The binder covers a surface of archaeosine synthase from Pyrobaculum calidifontis where a β-strand rich in valine and glutamate lies beside an acidic helix. In the starting design, an 87-residue minibinder, the first strand pairs with this target strand and the second helix rests against the target helix.

Target sequence: MLKVSKSPSLVRLKTRGESVCPISKTVDSFEVSVEYIPRGAVLAIEEFKKMVDSYRGREILHEELAVDLLEKVKAAVNPPYVKVTVKSYYIGVEVEVVAESGGVPPVYI

Starting binder sequence: GPLVFTIIIRAGDKLFYIRLIIEPDKVRFFFFMKSKGGIKEEYAEGTREEVEKEVEKTLEEAMKGEPPNIRKALLRTLIFMKKLLRQ

Modelled complex:
């Protein structure tokens, strides 16, 4: 975590990661993004990468991972708003998991 | 603030949009499915226990008409939403 006296209006971090599916026991790869409104602190890129890398080899659903990472970011920088998006692909199916705190976004369909 | 959890499943022309909004004293559940056959929507609100029953009912019914890959995505959603509501 990096303390700042003047913060940007929005921070967006994106990387790839992997975890182990608890159901199939196979390695799942994913794309993950974190988007937040900073309040006096920002997440260092190396800290973000370490958070995501911590899921390697761990049995966790991507649905659980989205919430777990959301809580880690909240603990690190205490933002008024944070959103975690985990995106993965199965054969013929794209699944996007979104966990967010600090607001109720409008429904977009 | 509330925890908002959303799953979006896309397969061909079919789209599922499934959301839980969890507040200290109320949970809201949204289900939306779009396909060639039209749109299906469900909504529920209440206690964690009441909404869990509706999530289970809605997602189990949705799985019945779907191929294995979509059924797996819906089953993962059901498993996690039940876990989230039971915390």
């Amino acid at each position: 975590m990096l303390k700042v006296s003047k913060s940007p209006s929005l921070v967006r971090l994106k990387t790839r990661g992997e975890s182990v599916c608890p159901i199939s026991k196979t390695v799942d790869s994913f794309e993950v993004s974190v988007e937040y409104i900073p309040r006096g602190a920002v997440l260092a890129i190396e800290e973000f990468k370490k958070m995501v890398d911590s899921y390697r080899g761990r049995e966790i659903l991507h649905e659980e991972l989205a919430v777990d990472l959301l809580e880690k970011v909240k603990a690190a920088v205490n933002p008024p708003y944070v959103k975690v998006t985990v995106k993965s692909y199965y054969i013929g199916v794209e699944v996007e998991v979104v966990a967010e705190s600090g607001g109720v976004p409008p429904v977009y369909i | 603030g509330p925890l908002v959890f959303t799953i979006i499943i896309r397969a061909g022309d079919k789209l599922f949009y499934i959301r839980l909004i969890i507040e200290p004293d109320k949970v809201r559940f949204f289900f939306f499915m779009k396909s060639k056959g039209g749109i299906k929507e469900e909504y529920a609100e209440g206690t964690r226990e009441e909404v869990e029953k509706e999530v289970e009912k809605t997602l189990e019914e949705a799985m019945k008409g779907e191929p294995p890959n979509i059924r797996k995505a819906l089953l993962r959603t059901l498993i996690f939403m039940k876990k989230l509501l039971r915390q």

All structures here are computer models, and effects on binding are predicted from them rather than measured. Each variant is compared with the parent sequence, the best design up to that point.

## Leu15 to Trp

Substituting Leu15 to Trp in the second strand leaves computed binding unchanged. Leucine only grazes target Ile109 and tryptophan finds no lasting partner, so the added bulk apparently goes unused.

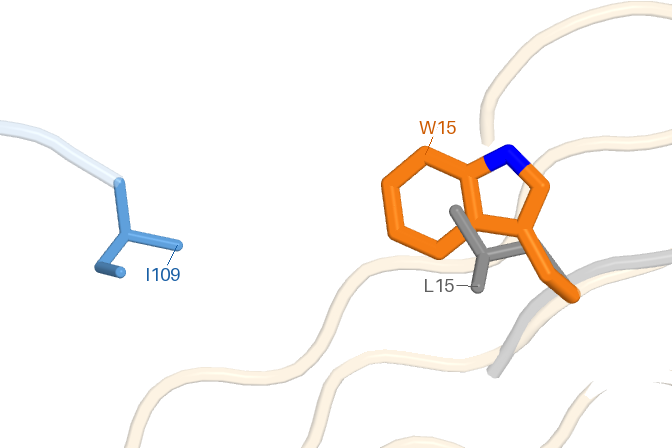
Leu15 to Trp near target Ile109, with the old side chain gray, the new one orange and target residues blue. Throughout, dashed lines are the polar contacts of just the one model drawn; some don't hold up in repeat predictions, and the text doesn't count them.

## Arg76 to Phe

Arg76 to Phe, in the second helix, is slightly favored by the calculation. Arginine forms salt bridges with target Asp28 and Glu63, hydrogen-bonds to target Tyr90 and touches target Leu61. Phenylalanine gives up the polar bonds and settles against target Cys21, Ile23 and Leu61, suggesting that nonpolar burial can compensate here. This variant becomes the parent sequence.

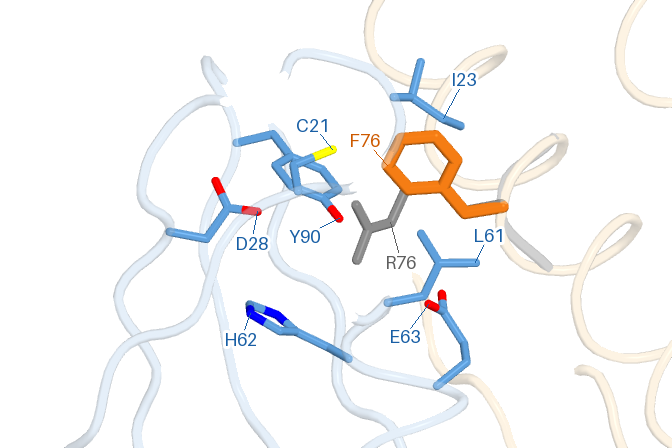
Arg76 to Phe among target Cys21, Ile23, Asp28, Leu61, Glu63 and Tyr90.

## Positions 4, 7 and 11

Together, Val4 to Arg, Ile7 to Asn and Ala11 to Trp make no appreciable difference to predicted binding. Arg4 adds a salt bridge to target Glu100, Asn7 trades contact with target Val97 for a hydrogen bond to target Glu63, and Trp11 touches target Val93 as alanine does. Gains and losses along the first strand may cancel.

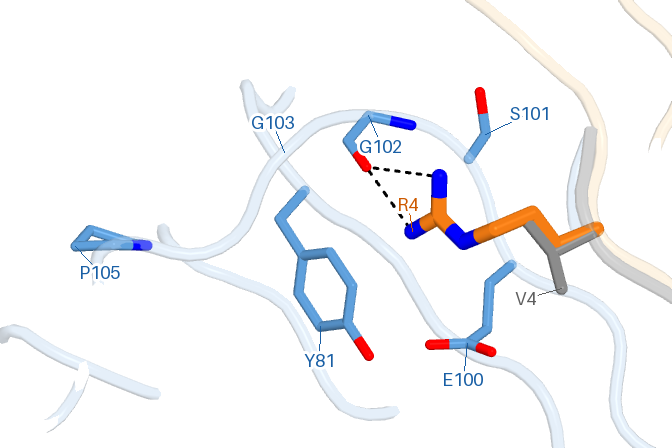
Val4 to Arg near target Glu100, Gly102 and Pro105.

## Positions 3, 10 and 43

The modelled interaction holds steady with Leu3 to Asn, Arg10 to Tyr and Tyr43 to Val. Asn3 hydrogen-bonds to target Ser101, Tyr10 lies over target Glu94 and Glu96, and Val43 in the fourth strand reaches target Ile109. Binder Phe5 meanwhile loses target Glu63 and Val97, possibly offsetting these additions.

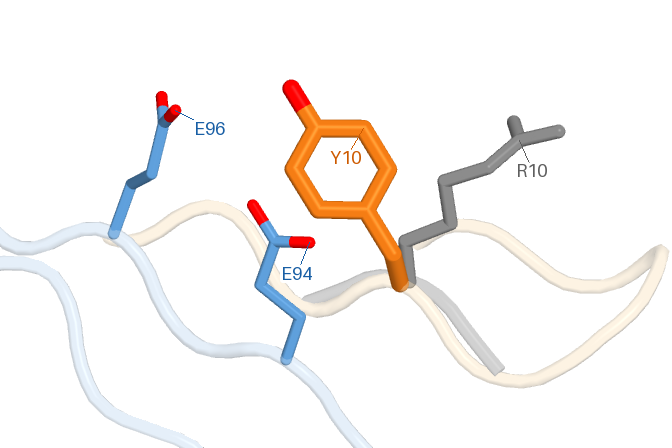
Arg10 to Tyr beside target Glu94 and Glu96.

## Lys83 to Arg

Lys83 to Arg, in the second helix, is computed to be neutral. Either positive side chain forms a salt bridge with target Glu64.

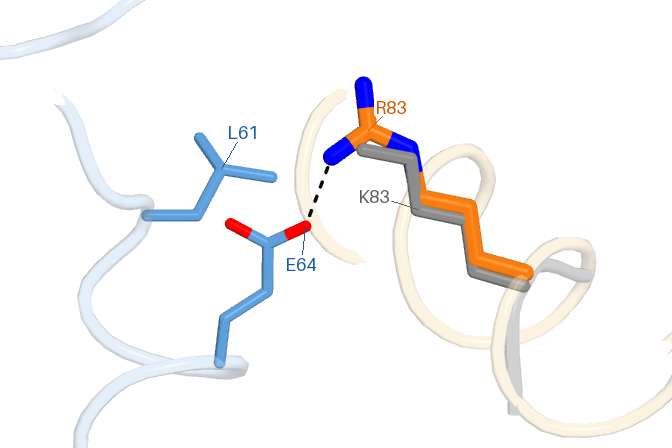
Lys83 to Arg with target Leu61 and Glu64.

## Ile8 to Lys

Computed binding stays level with Ile8 to Lys. Both residues touch target Glu96 and pair with its backbone, a bond that needs no particular side chain. The new charge yields no salt bridge.

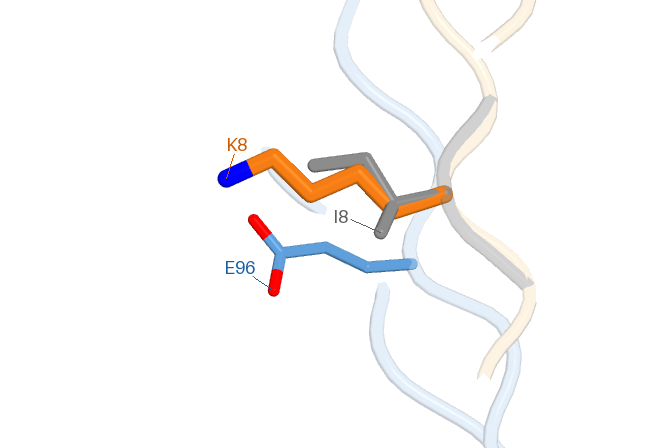
Ile8 to Lys beside target Glu96.

## Arg10 to Lys

The calculation is indifferent to Arg10 to Lys. Lysine keeps the backbone hydrogen bond to target Glu94 and adds a salt bridge with it, which may be worth little in competition with water.

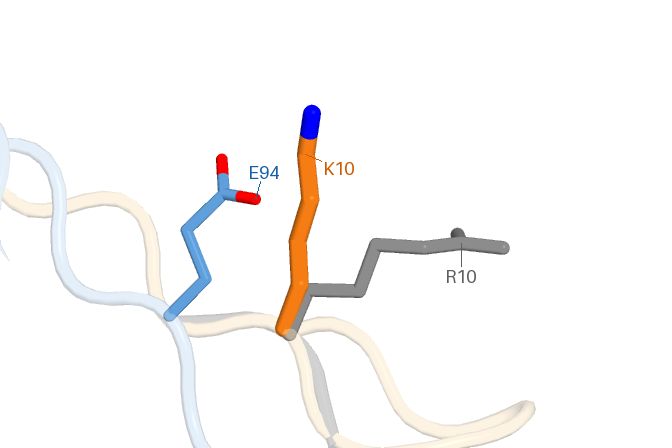
Arg10 to Lys beside target Glu94.

## Phe80 to His

Phe80 to His, in the second helix, is predicted to diminish binding. Phenylalanine lies across Glu63, Glu64 and Val67 of the target helix, whereas the smaller, more polar histidine loses the valine. Binder Phe76 also parts from target Cys21 and Leu61. The likely cost is poorer hydrophobic packing, and Phe80 is retained.

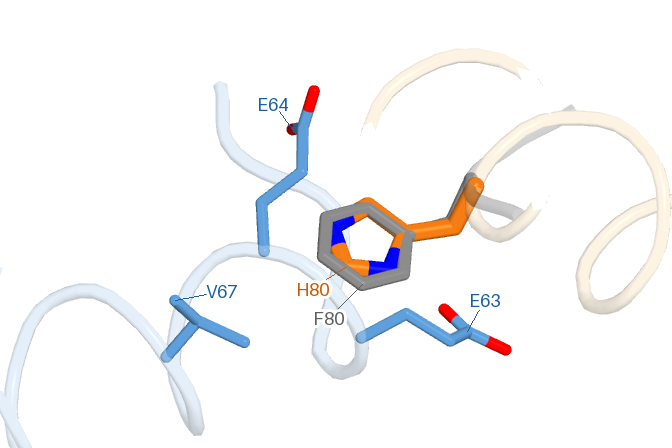
Phe80 to His against target Glu63, Glu64 and Val67.

## Positions 4 and 10

Combining Val4 to Asp with Arg10 to Lys has little effect on the modelled interaction. Asp4 puts a negative charge near target Glu100 and loses target Pro105, while Lys10 pairs with the charge of target Glu94. Both backbone hydrogen bonds survive, which may explain the tolerance.

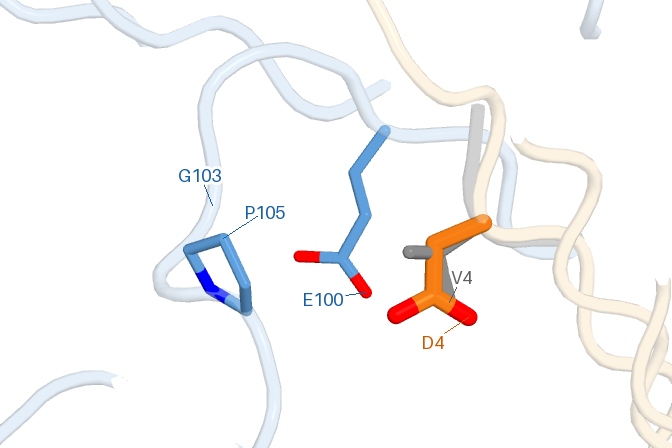
Val4 to Asp near target Glu100, Gly103 and Pro105.

## Ala11 to Tyr

Ala11 to Tyr is neither favored nor disfavored by the calculation. The ring keeps contact with target Val93 and extends to target Gly92, but binder Val4 and Ile8 lose some of their packing, perhaps balancing the gain.

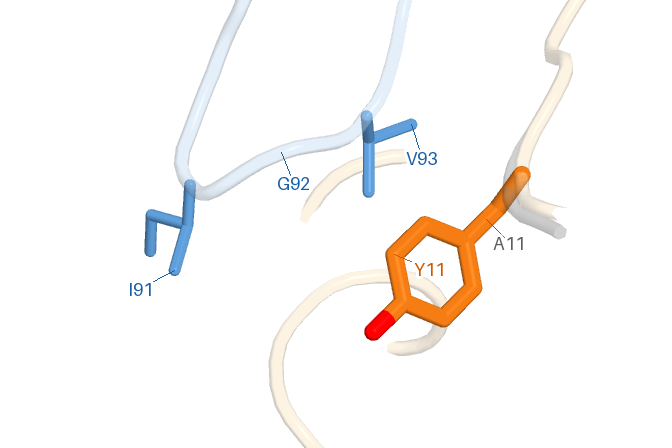
Ala11 to Tyr beside target Ile91, Gly92 and Val93.

## Positions 5, 43 and 69

Predicted binding is about the same after Phe5 to Asp, Tyr43 to Trp and Asn69 to Val. Asp5 largely abandons the ring's contacts with target Glu63, Val67 and Val97. Trp43 meets target Tyr108, and Val69 in the second helix exchanges a hydrogen bond to the backbone of target Ile91 for contact with target Tyr90. The individual effects cannot be separated.

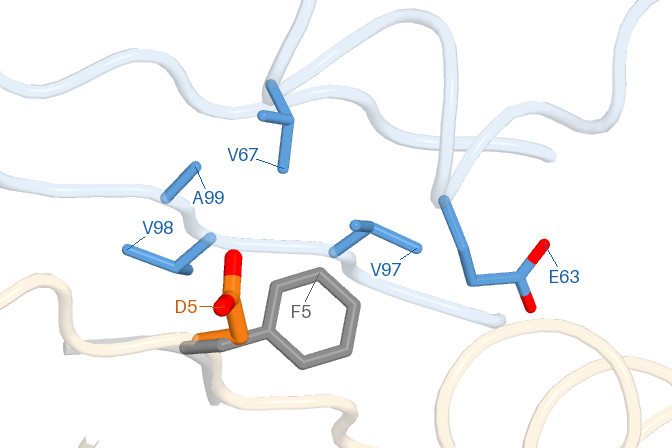
Phe5 to Asp near target Glu63, Val67, Val97 and Ala99.

## Positions 4 and 76

Val4 to Ile with Phe76 to Arg produces no clear shift in computed binding. Ile4 preserves pairing with target Glu100. Arg76 gives up target Cys21 and Ile23 and regains polar bonds to target Glu63 and Tyr90, though not Asp28. The exchange appears roughly even, and the parent sequence keeps Phe76.

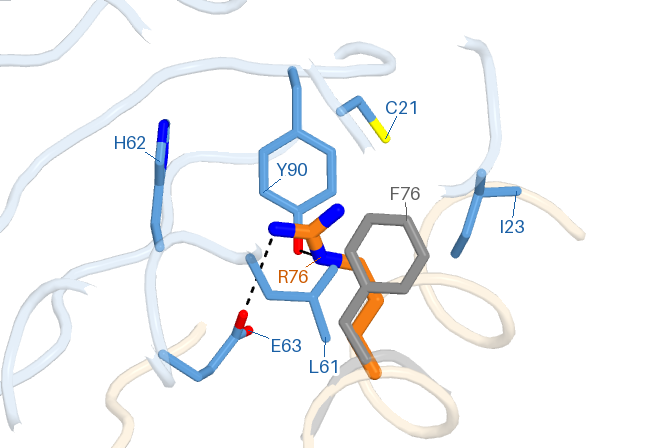
Phe76 to Arg among target Cys21, Ile23, Leu61, Glu63 and Tyr90.

## Positions 1, 7 and 72

With Gly1 to Ser, Ile7 to Val and Lys72 to Phe, computed binding goes up. Ser1 at the binder's amino terminus hydrogen-bonds to target Ser101, and the smaller Val7 still reaches target Val97. In the second helix, neither Lys72 nor Phe72 holds a steady target contact. These modest differences do not clearly explain the gain, and all three substitutions pass into the parent sequence.

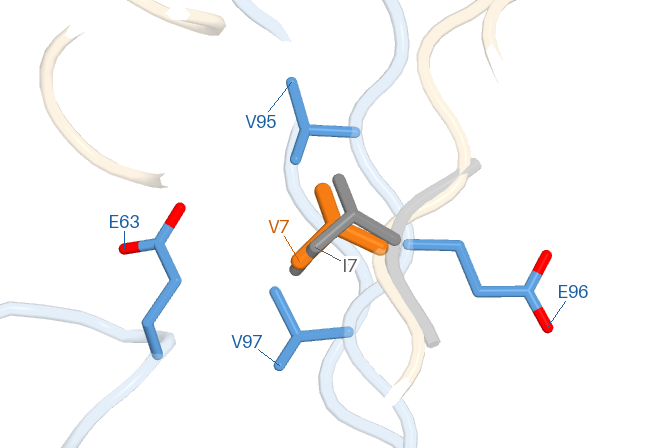
Ile7 to Val near target Glu63, Val95 and Val97.

## Positions 5 and 76

Phe5 to Val with Phe76 to Arg makes the modelled interaction slightly stronger. Val5 touches target Ala99 in place of Glu63, Val67 and Val97. Arg76 now forms salt bridges with both target Asp28 and Glu63 and hydrogen-bonds to target Tyr90, while binder Phe72 and Ile79 take over target Ile23. The helix may thus satisfy the charged and nonpolar parts of this patch at once, although neither substitution can be credited alone. Both are carried forward.

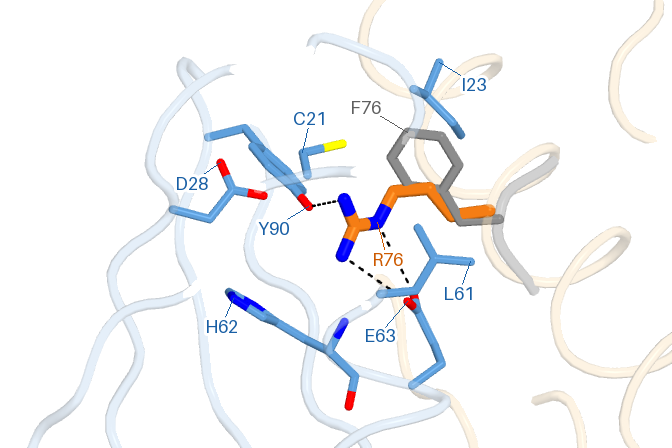
Phe76 to Arg among target Ile23, Asp28, Leu61, Glu63 and Tyr90.

## Lys83 to His

Lys83 to His scarcely alters predicted binding. A hydrogen bond replaces the salt bridge to target Glu64, suggesting that a polar partner suffices.

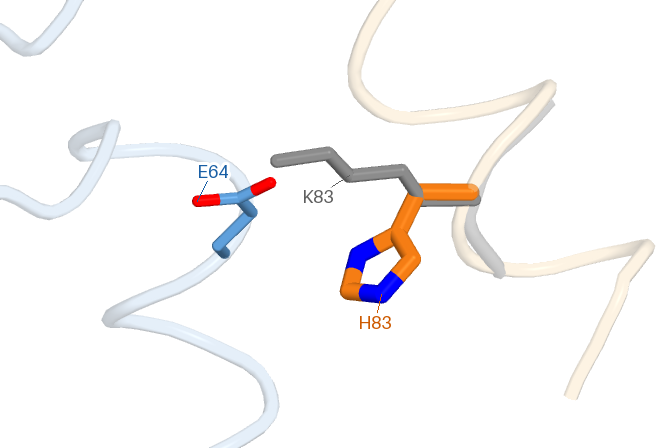
Lys83 to His beside target Glu64.

## Positions 72 and 76

Phe72 to Tyr and Arg76 to Lys are jointly computed to be neutral. Lys76 keeps only target Leu61, while Tyr72 touches target Tyr90 as well as Ile23. New salt bridges from binder Arg10 to target Glu94 and Glu96 may help offset those lost at position 76.

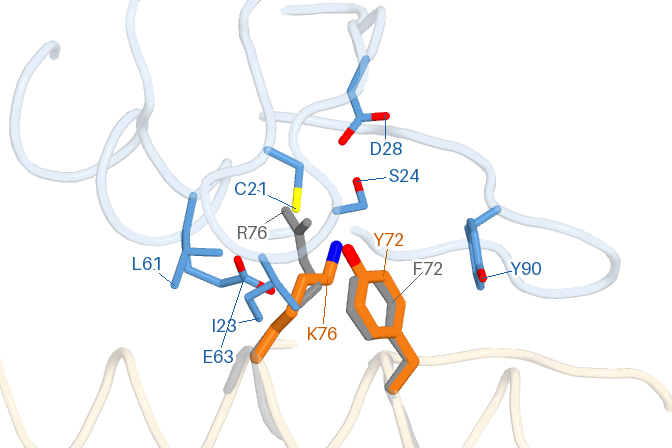
Arg76 to Lys and Phe72 to Tyr among target Ile23, Asp28, Leu61, Glu63 and Tyr90.

## Positions 7, 15 and 42

The set of Val7 to Thr, Leu15 to Phe and Glu42 to Lys leaves the modelled interaction much as it is. Thr7 trades target Val97 for a hydrogen bond to target Glu63, which loses its salt bridge with binder Arg76, so one polar partner seems to replace another. Positions 15 and 42 have no persistent target contact before or after.

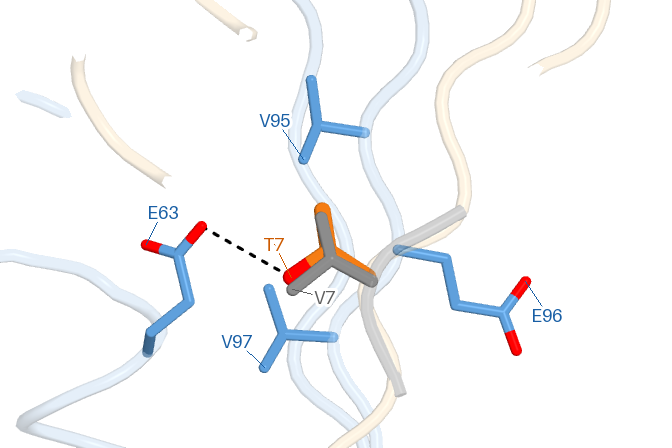
Val7 to Thr near target Glu63, Val95 and Val97.

## The preferred interface

The best design overall carries Gly1 to Ser, Phe5 to Val, Ile7 to Val and Lys72 to Phe, with arginine again at position 76. Its computed binding is far better than that of the start, and its interface is modelled with confidence.

Final binder sequence: SPLVVTVIIRAGDKLFYIRLIIEPDKVRFFFFMKSKGGIKEEYAEGTREEVEKEVEKTLEEAMKGEPPNIRFALLRTLIFMKKLLRQ

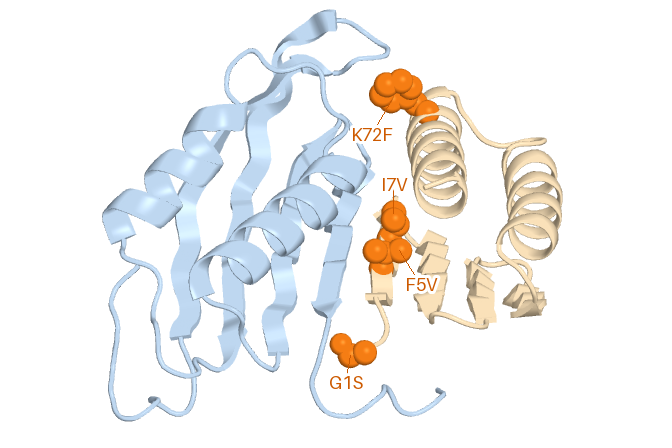
The final complex, with the target pale blue, the binder pale orange and side chains that differ from the start as orange spheres.

The predictions favor a binder strand whose positions 4, 6, 8 and 10 pair with the backbone of target Glu100, Val98, Glu96 and Glu94. Side chains at 4, 8 and 10 can vary, and extra salt bridges there bring no evident benefit. Between them, aliphatic residues at 5, 7 and 9 suit target Ala99, Val97 and Val95.

On the binder helix, the favored arrangement has nonpolar Phe72 and Ile79 over target Ile23, Arg76 against target Asp28, Glu63 and Tyr90, and a positive or hydrogen-bonding residue at 83 for target Glu64. Position 76 also accepts phenylalanine, with the preference apparently depending on the rest of the sequence. Position 80 is best kept large and hydrophobic, reaching target Val67. A smaller polar ring there is the clearest thing to avoid, while added bulk at 11 or 15 offers no predicted gain.